The starting design was a 92-residue helical minibinder set against a DUF4364 family protein from Bacillota. All structures and binding changes described here were computed, and none was measured in the lab.

Target: MIGSSNSSDSERVCADSQETLTISSKGISVLLELVQCTYLPVSRFIMSSSIEKEAKFVSLAPVYIDALDNSMETVKEIGIILKELEKKRLITLDYDIPLQDYDYKQHTNSVIFAYFTESVNEGKRNPSFLCDTANIELGSMALTELGERVSCRLGKIAAC

Starting binder: MRPFVKTPKDREKIRKNLLKNVYKDIKQEHIDELRELFEKYEGRKPTKEDLEELLFEFHTVLRFALEDETPEKTIEEFRKRFEARKKRRDKQ

A model of the two together, with the target as the first chain:
């Protein structure tokens, strides 16, 4: 262990006059990066059917990848953190609002998306009612108003 | 696994090996639940191939699921999909 555990790397932040939030150090890092960048990319992996257009299964969401070789474990870890931030109303995850001027190569050309695509393709023998096609939906994340206030307070703590 | 494209004979061998992992990784109670869902909503018993494809899909979902997504939640999503498919068939 690098000198601390995940439970000891959390901060309590007063969200408003009657609410206190606990945010992991990795969640704080995401919030502060969103302060710097305004938006960050996010995606989700979808299994769909070549026969039934309405048949979809969201297999992995949210996905944030910052290196082509990010492991499944790394992607899943950040995915949980992003889900928790969204549940706490600190960020939005919008799988239909892609970033302008970002090409998403870290997601579309990732080892994990290639593995997902291969896994979906290996399961099919014939076209069927089951999902047989791998897709990726490209989106973005942003701070909410609450997320901005919380991030501002966290930035003041880090500066101290 | 991550196979490259091979001859049809090689592909079938790879698929058989993957099926061993599928049956090893999925609890029998979940296999039984998925079979029952198929029978309920499709109105027939699944063939061997039907079950293999269903279990392959379920296994893929489990492999990529986040830690907070349980097999029971996944089965419920499969049930919803089966139900929606039946409703579309009945509407036609």
């Amino acid at each position: 262990m690098i000198g601390s555990s995940n439970s000891s790397d959390s901060e309590r932040v007063c969200a408003d006059s009657q609410e206190t939030l606990t945010i992991s150090s990795k969640g704080i890092s995401v919030l502060l990066e969103l302060v710097q960048c305004t938006y960050l990319p996010v995606s989700r992996f979808i299994m769909s059917s070549s026969i039934e257009k309405e048949a979809k299964f969201v297999s992995l969401a949210p996905v944030y990848i910052d290196a082509l070789d990010n492991s499944m474990e790394t992607v899943k870890e950040i995915g949980i953190i992003l889900k928790e931030l969204e549940k706490k109303r600190l960020i939005t995850l919008d799988y239909d609002i892609p970033l302008q001027d970002y090409d998403y190569k870290q997601h579309t050309n990732s080892v994990i998306f290639a593995y997902f695509t291969e896994s979906v393709n290996e399961g099919k023998r014939n076209p069927s009612f089951l999902c047989d096609t791998a897709n990726i939906e490209l989106g973005s994340m942003a701070l909410t108003e609450l997320g901005e206030r919380v991030s501002c307070r966290l930035g003041k703590i880090a500066a101290c | 696994m991550r196979p490259f494209v091979k001859t049809p004979k090689d592909r079938e061998k790879i698929r058989k090996n993957l099926l061993k992992n599928v049956y090893k990784d999925i609890k029998q109670e979940h296999i039984d639940e998925l079979r029952e869902l198929f029978e309920k909503y499709e109105g027939r018993k699944p063939t061997k191939e039907d079950l293999e494809e269903l279990l392959f899909e379920f296994h893929t979902v489990l492999r990529f699921a986040l830690e907070d997504e349980t097999p029971e939640k996944t089965i419920e999503e499969f049930r919803k999909r089966f139900e929606a498919r039946k409703k579309r068939r009945d509407k036609q």

The binder's third helix lay across the target's strands and the helix bearing Tyr115 and Phe116, and the loop after it reached target Lys76, Ile80 and Lys83. Its first helix sat by target Glu122 and Arg125, and its fourth by target Phe57, Glu52 and Glu54. This design was the running best at the outset.

The first round made the replacement F64L in the third helix, where Phe64 had rested against target Met72, Tyr115 and Phe116. The variant was predicted to bind far less strongly. It could not be placed reliably on the target, which suggested that leucine was too small, or the wrong shape, for this hydrophobic patch.

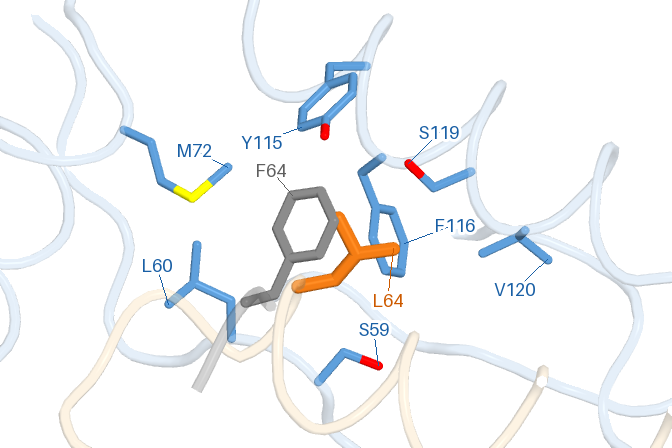
F64L laid onto the earlier pose, with the old side chain gray, the new one orange and target residues, including Met72, Tyr115 and Phe116, blue. Only one of the repeated predictions is pictured each time, with dashes for its possible hydrogen bonds; the text goes by what most predictions agree on, which may be fewer bonds.

F64Y added a hydroxyl to the same ring. It yielded a binder that, compared to the running best, was expected to grip the target far less firmly. Again no dependable pose emerged. A buried hydroxyl needs room and a hydrogen-bond partner, and this site may have offered neither.

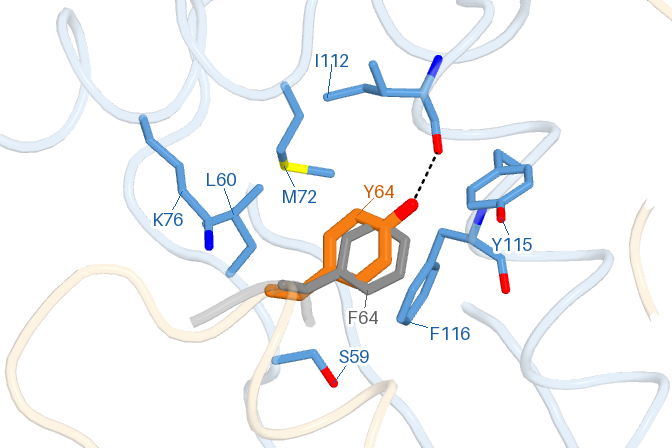
F64Y among target Met72, Ile112, Tyr115 and Phe116.

Next door, R63Y replaced an arginine that had hydrogen-bonded to target Tyr115 and Ser119 and, through its backbone, to Lys76. With R63Y, the modelled complex seemed much more tightly bound. Tyr63 kept the backbone bond and lay against target Met72 and Tyr115, a surface that plausibly suited a ring better than a charge. The pose also shifted, bringing binder Ile14 onto target Glu118, and binder Leu18 and Asn21 to target Tyr115. This variant became the running best.

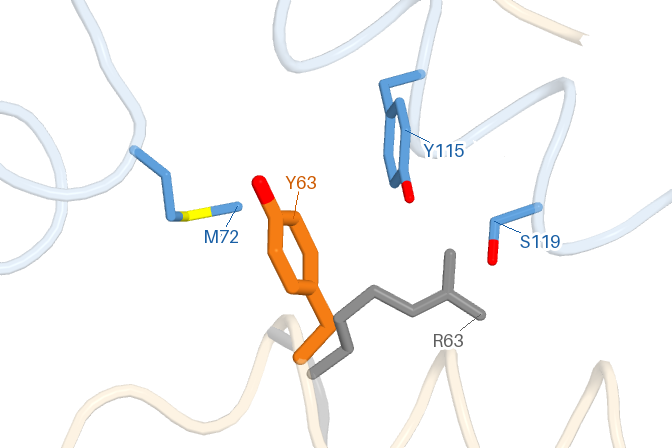
R63Y beside target Met72, Tyr115 and Ser119.

R81V shortened a fourth-helix residue that had leaned on target Phe57. By prediction, this variant bound much less strongly. Valine touched target Ala55, Phe57 and Leu130, but the pose moved and binder Asn21 lost its bond to target Tyr115. The local gain may have come at the expense of the fit elsewhere.

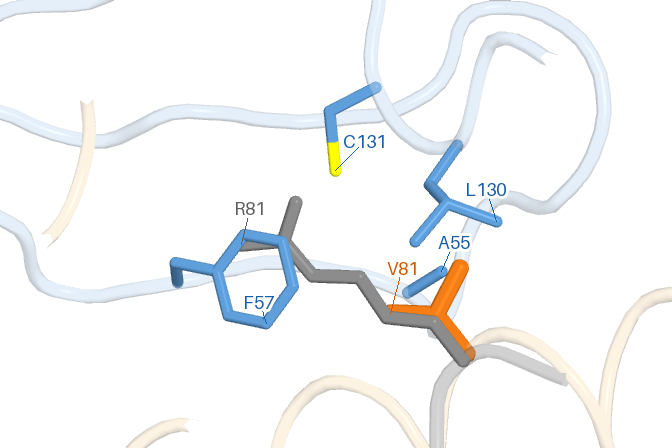
R81V near target Ala55, Phe57 and Leu130, with the old binder laid onto the new pose.

E53D trimmed a third-helix glutamate that had touched target Lys124, hydrogen-bonded to Ser128 and held Arg125 by both a salt bridge and a bond to its backbone. The resulting binder gripped less firmly than the running best in the prediction. Asp53 bonded to the backbone of target Arg125 and Asn126 but lost the salt bridge and the Ser128 bond, probably for lack of reach.

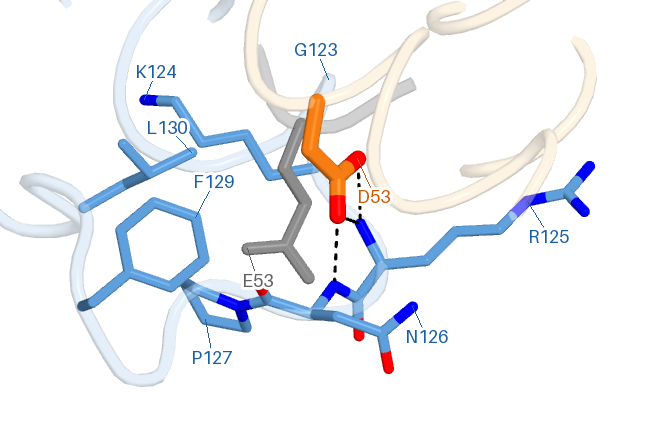
E53D against the target loop around Lys124, Arg125 and Asn126.

E53F put an aromatic ring in place of that same loop-binding glutamate. With it, the computed complex seemed far more loosely bound. Phe53 met target Glu122, Arg125 and Asn126 without hydrogen bonds, and the pose shifted, taking binder Leu18 and Asn21 off target Tyr115. The polar loop apparently needed a polar partner.

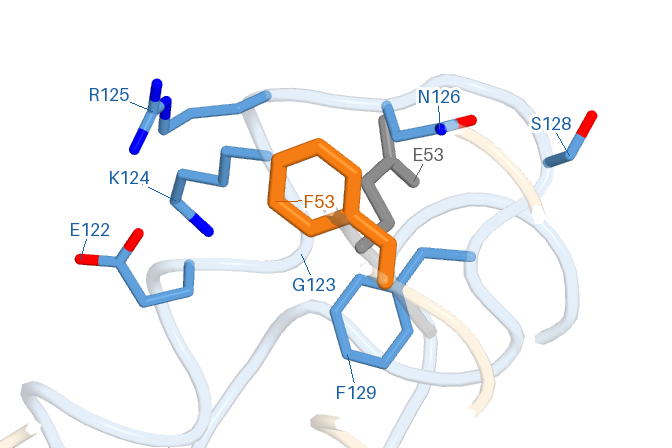
E53F near target Glu122, Arg125 and Asn126.

F56I changed a third-helix residue whose ring had rested on target Gly123. The variant was predicted to bind more strongly. Ile56 contacted target Lys124, while binder Leu18 reached target Gly123 and binder Val61 met target Met47. The smaller side chain may have let its neighbours settle closer. F56I was carried forward with R63Y in the new running best.

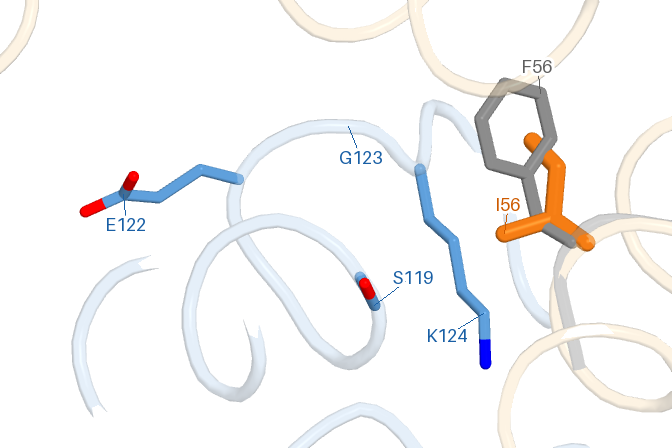
F56I beside target Gly123 and Lys124.

R81V was then tried on this new background, where Arg81 still lay against target Phe57. It yielded a binder with a weaker predicted grip than the running best. Valine now touched only target Leu130, and binder Leu54 lost its contact with that residue. Both attempts suggested that the long arginine fitted this edge better than a short, branched side chain.

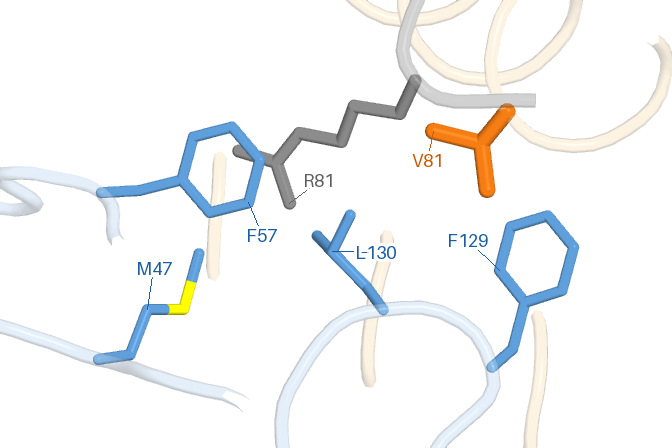
R81V with target Phe57, Phe129 and Leu130.

In the first helix, R11K replaced an arginine that had touched target Glu122 and hydrogen-bonded to the backbone of Asn121 and Lys124. With R11K, the modelled complex seemed about as tightly bound. Lysine only grazed target Glu122, so those hydrogen bonds probably contributed little. The running best kept Arg11.

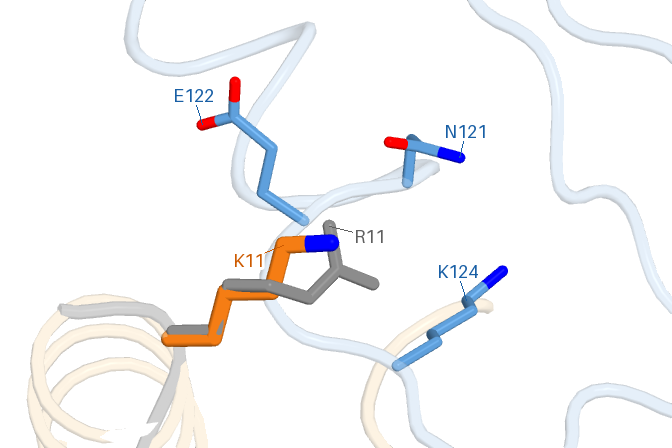
R11K near target Asn121, Glu122 and Lys124.

T60W enlarged a third-helix residue that had sat among target Met47, Phe116 and Ser119. This variant was expected to bind far less strongly. No trustworthy placement was found for it, most likely because tryptophan could not fit a central space that had accommodated threonine.

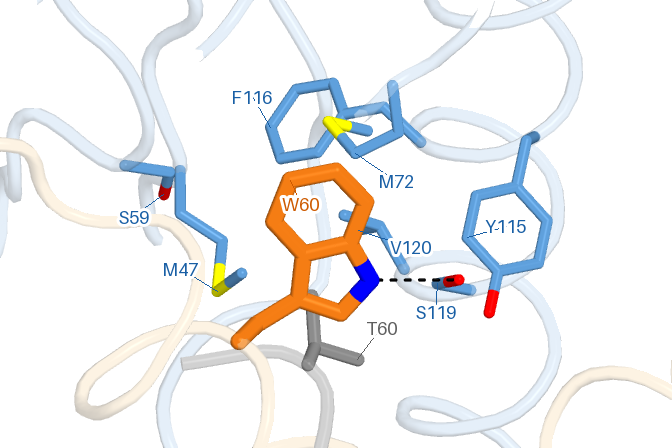
T60W among target Met47, Phe116 and Ser119.

I14L moved the branch point of a first-helix side chain that had lain along target Glu118 and Glu122. It gave a binder computed to grip less firmly than the running best. Leucine kept both partners, but binder Arg15 and Leu18 no longer packed against target Gly123. Even an isomer, it appeared, could disturb how the helix was seated.

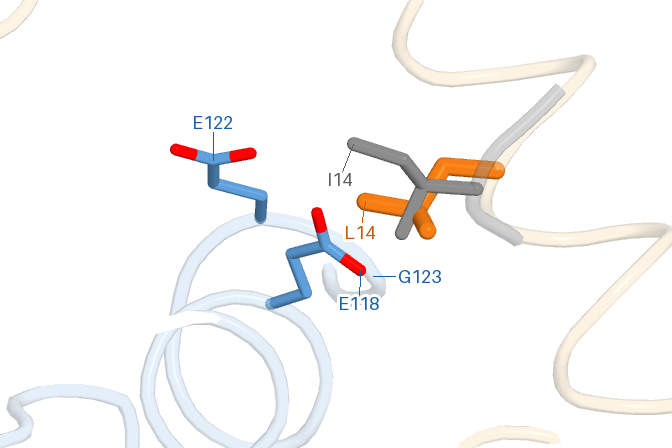
I14L beside target Glu118, Glu122 and Gly123.

E57I replaced a third-helix glutamate that had contacted target Met47, Leu130 and Cys131, with a salt bridge to Lys124 and a hydrogen bond to the Cys131 backbone. With E57I, the predicted complex seemed much more loosely bound. Isoleucine retained only a contact with target Cys131. Glutamate had probably served two purposes, packing with its stem and bonding with its tip.

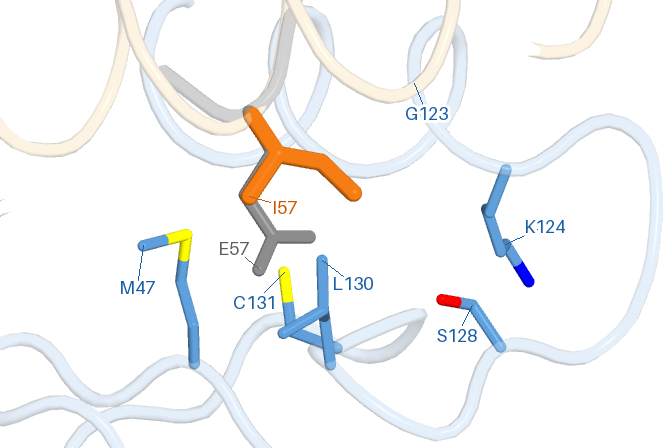
E57I among target Met47, Lys124, Leu130 and Cys131.

Y63E exchanged the ring lying on target Met72 and Tyr115 for an acid. The variant was predicted to bind less strongly. Glutamate kept both contacts and even hydrogen-bonded to Tyr115, but binder Leu18 lost its hold on target Tyr115 and Gly123. As with the original arginine, hydrogen bonding seemed a poor substitute for a broad aromatic face.

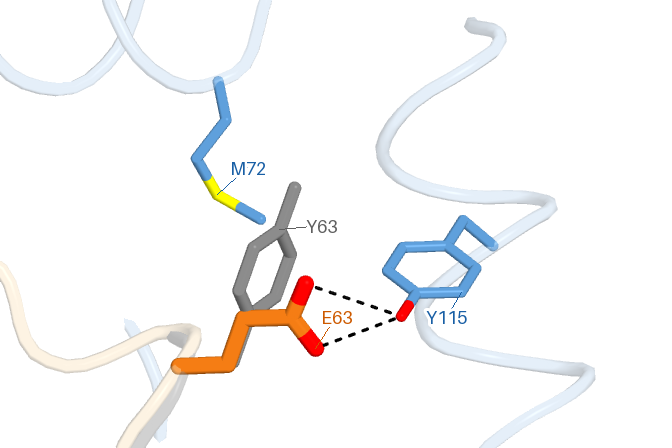
Y63E against target Met72 and Tyr115.

I14K placed a positive charge where isoleucine had touched target Glu118 and Glu122. Compared to the running best, this binder had a far weaker modelled grip. Lysine touched only Glu118 and formed no salt bridge with either acid. The position apparently relied on packing against the glutamates' carbon stems more than on their charge.

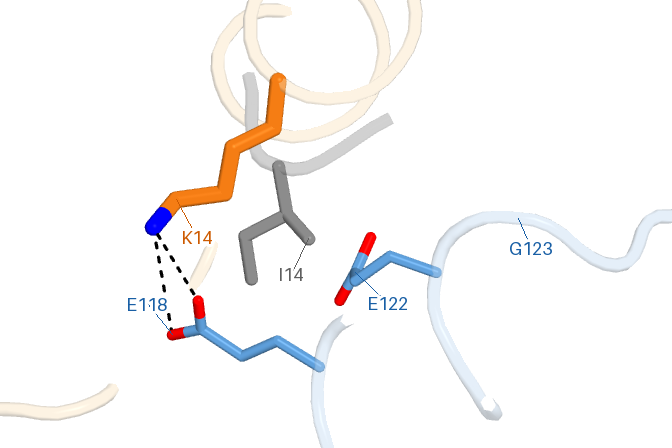
I14K near target Glu118, Glu122 and Gly123.

E53M revisited the glutamate that by now touched target Lys124, Asn126 and Pro127 and bonded to the Arg125 backbone. With E53M, the computed complex seemed more loosely bound. Methionine lay against target Arg125 and Asn126 but made no hydrogen bond. Taken with aspartate and phenylalanine, it suggested that both glutamate's length and its carboxylate mattered.

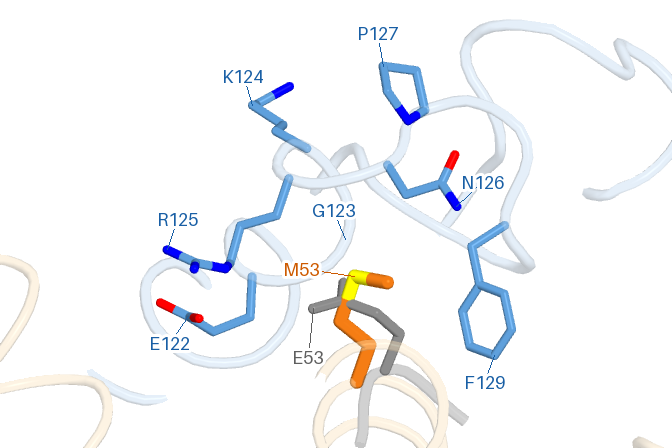
E53M along target Lys124, Arg125, Asn126 and Pro127.

In the loop after the third helix, E67P replaced a glutamate that had formed a salt bridge with target Lys83. The variant was expected to bind less strongly. Proline touched target Lys76 and Ile80, and binder Asp68 took over the bridge, so the local contacts did not readily explain the result. Proline's rigid backbone may have constrained the loop.

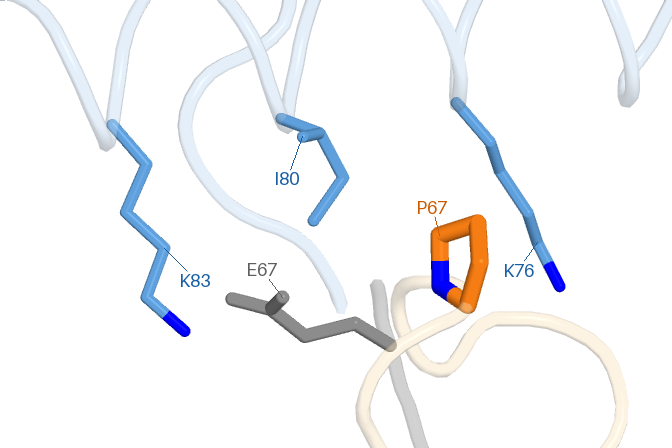
E67P beside target Lys76, Ile80 and Lys83.

I14F introduced a ring at the isoleucine that faced target Glu118 and Glu122. It yielded a binder predicted to grip far less firmly than the running best. Phe14 additionally reached target Tyr115 and Ser119, but the salt bridges from binder Lys6 to target Glu122 and from binder Glu12 to target Arg125 disappeared. The extra bulk probably unsettled the first helix, outweighing the added contacts.

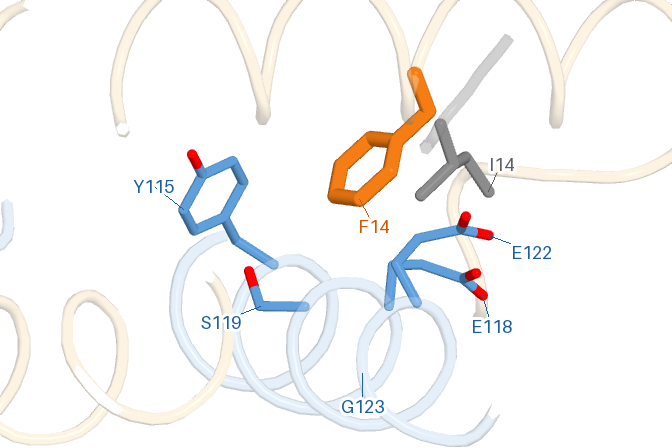
I14F among target Tyr115, Glu118, Ser119 and Glu122.

The best design overall carried R63Y and F56I. Its interface was modelled with confidence, and it was predicted to bind far more strongly than the starting design.

Final binder: MRPFVKTPKDREKIRKNLLKNVYKDIKQEHIDELRELFEKYEGRKPTKEDLEELLIEFHTVLYFALEDETPEKTIEEFRKRFEARKKRRDKQ

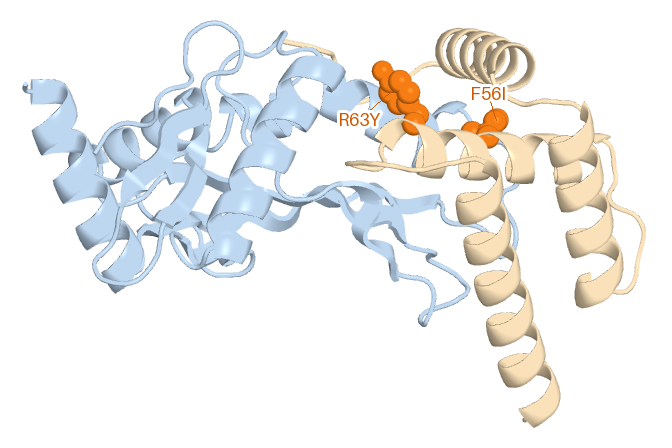
The whole final complex, with the target pale blue, the binder pale orange and binder Ile56 and Tyr63 as orange spheres.

The predictions favoured a binder anchored by its third helix. The target patch of Met72, Tyr115 and Phe116 was best met by phenylalanine at binder position 64 and tyrosine at 63, with a small threonine at 60 and isoleucine in preference to phenylalanine at 56. The target loop from Lys124 to Cys131 favoured glutamates at binder positions 53 and 57, able both to pack and to hydrogen-bond to its backbone. Around this centre, the binder's Ile14, Glu67 and Arg81 outranked the alternatives tried, while position 11 accepted lysine as readily as arginine.

The predictions argued against added bulk at binder positions 14 and 60, a smaller or hydroxylated side chain at 64, charge at 14 or 63, nonpolar residues at 53 or 57, shortening at 53 or 81, and proline at 67. New local contacts were generally not worth having when they came with a poorer seat for the first helix.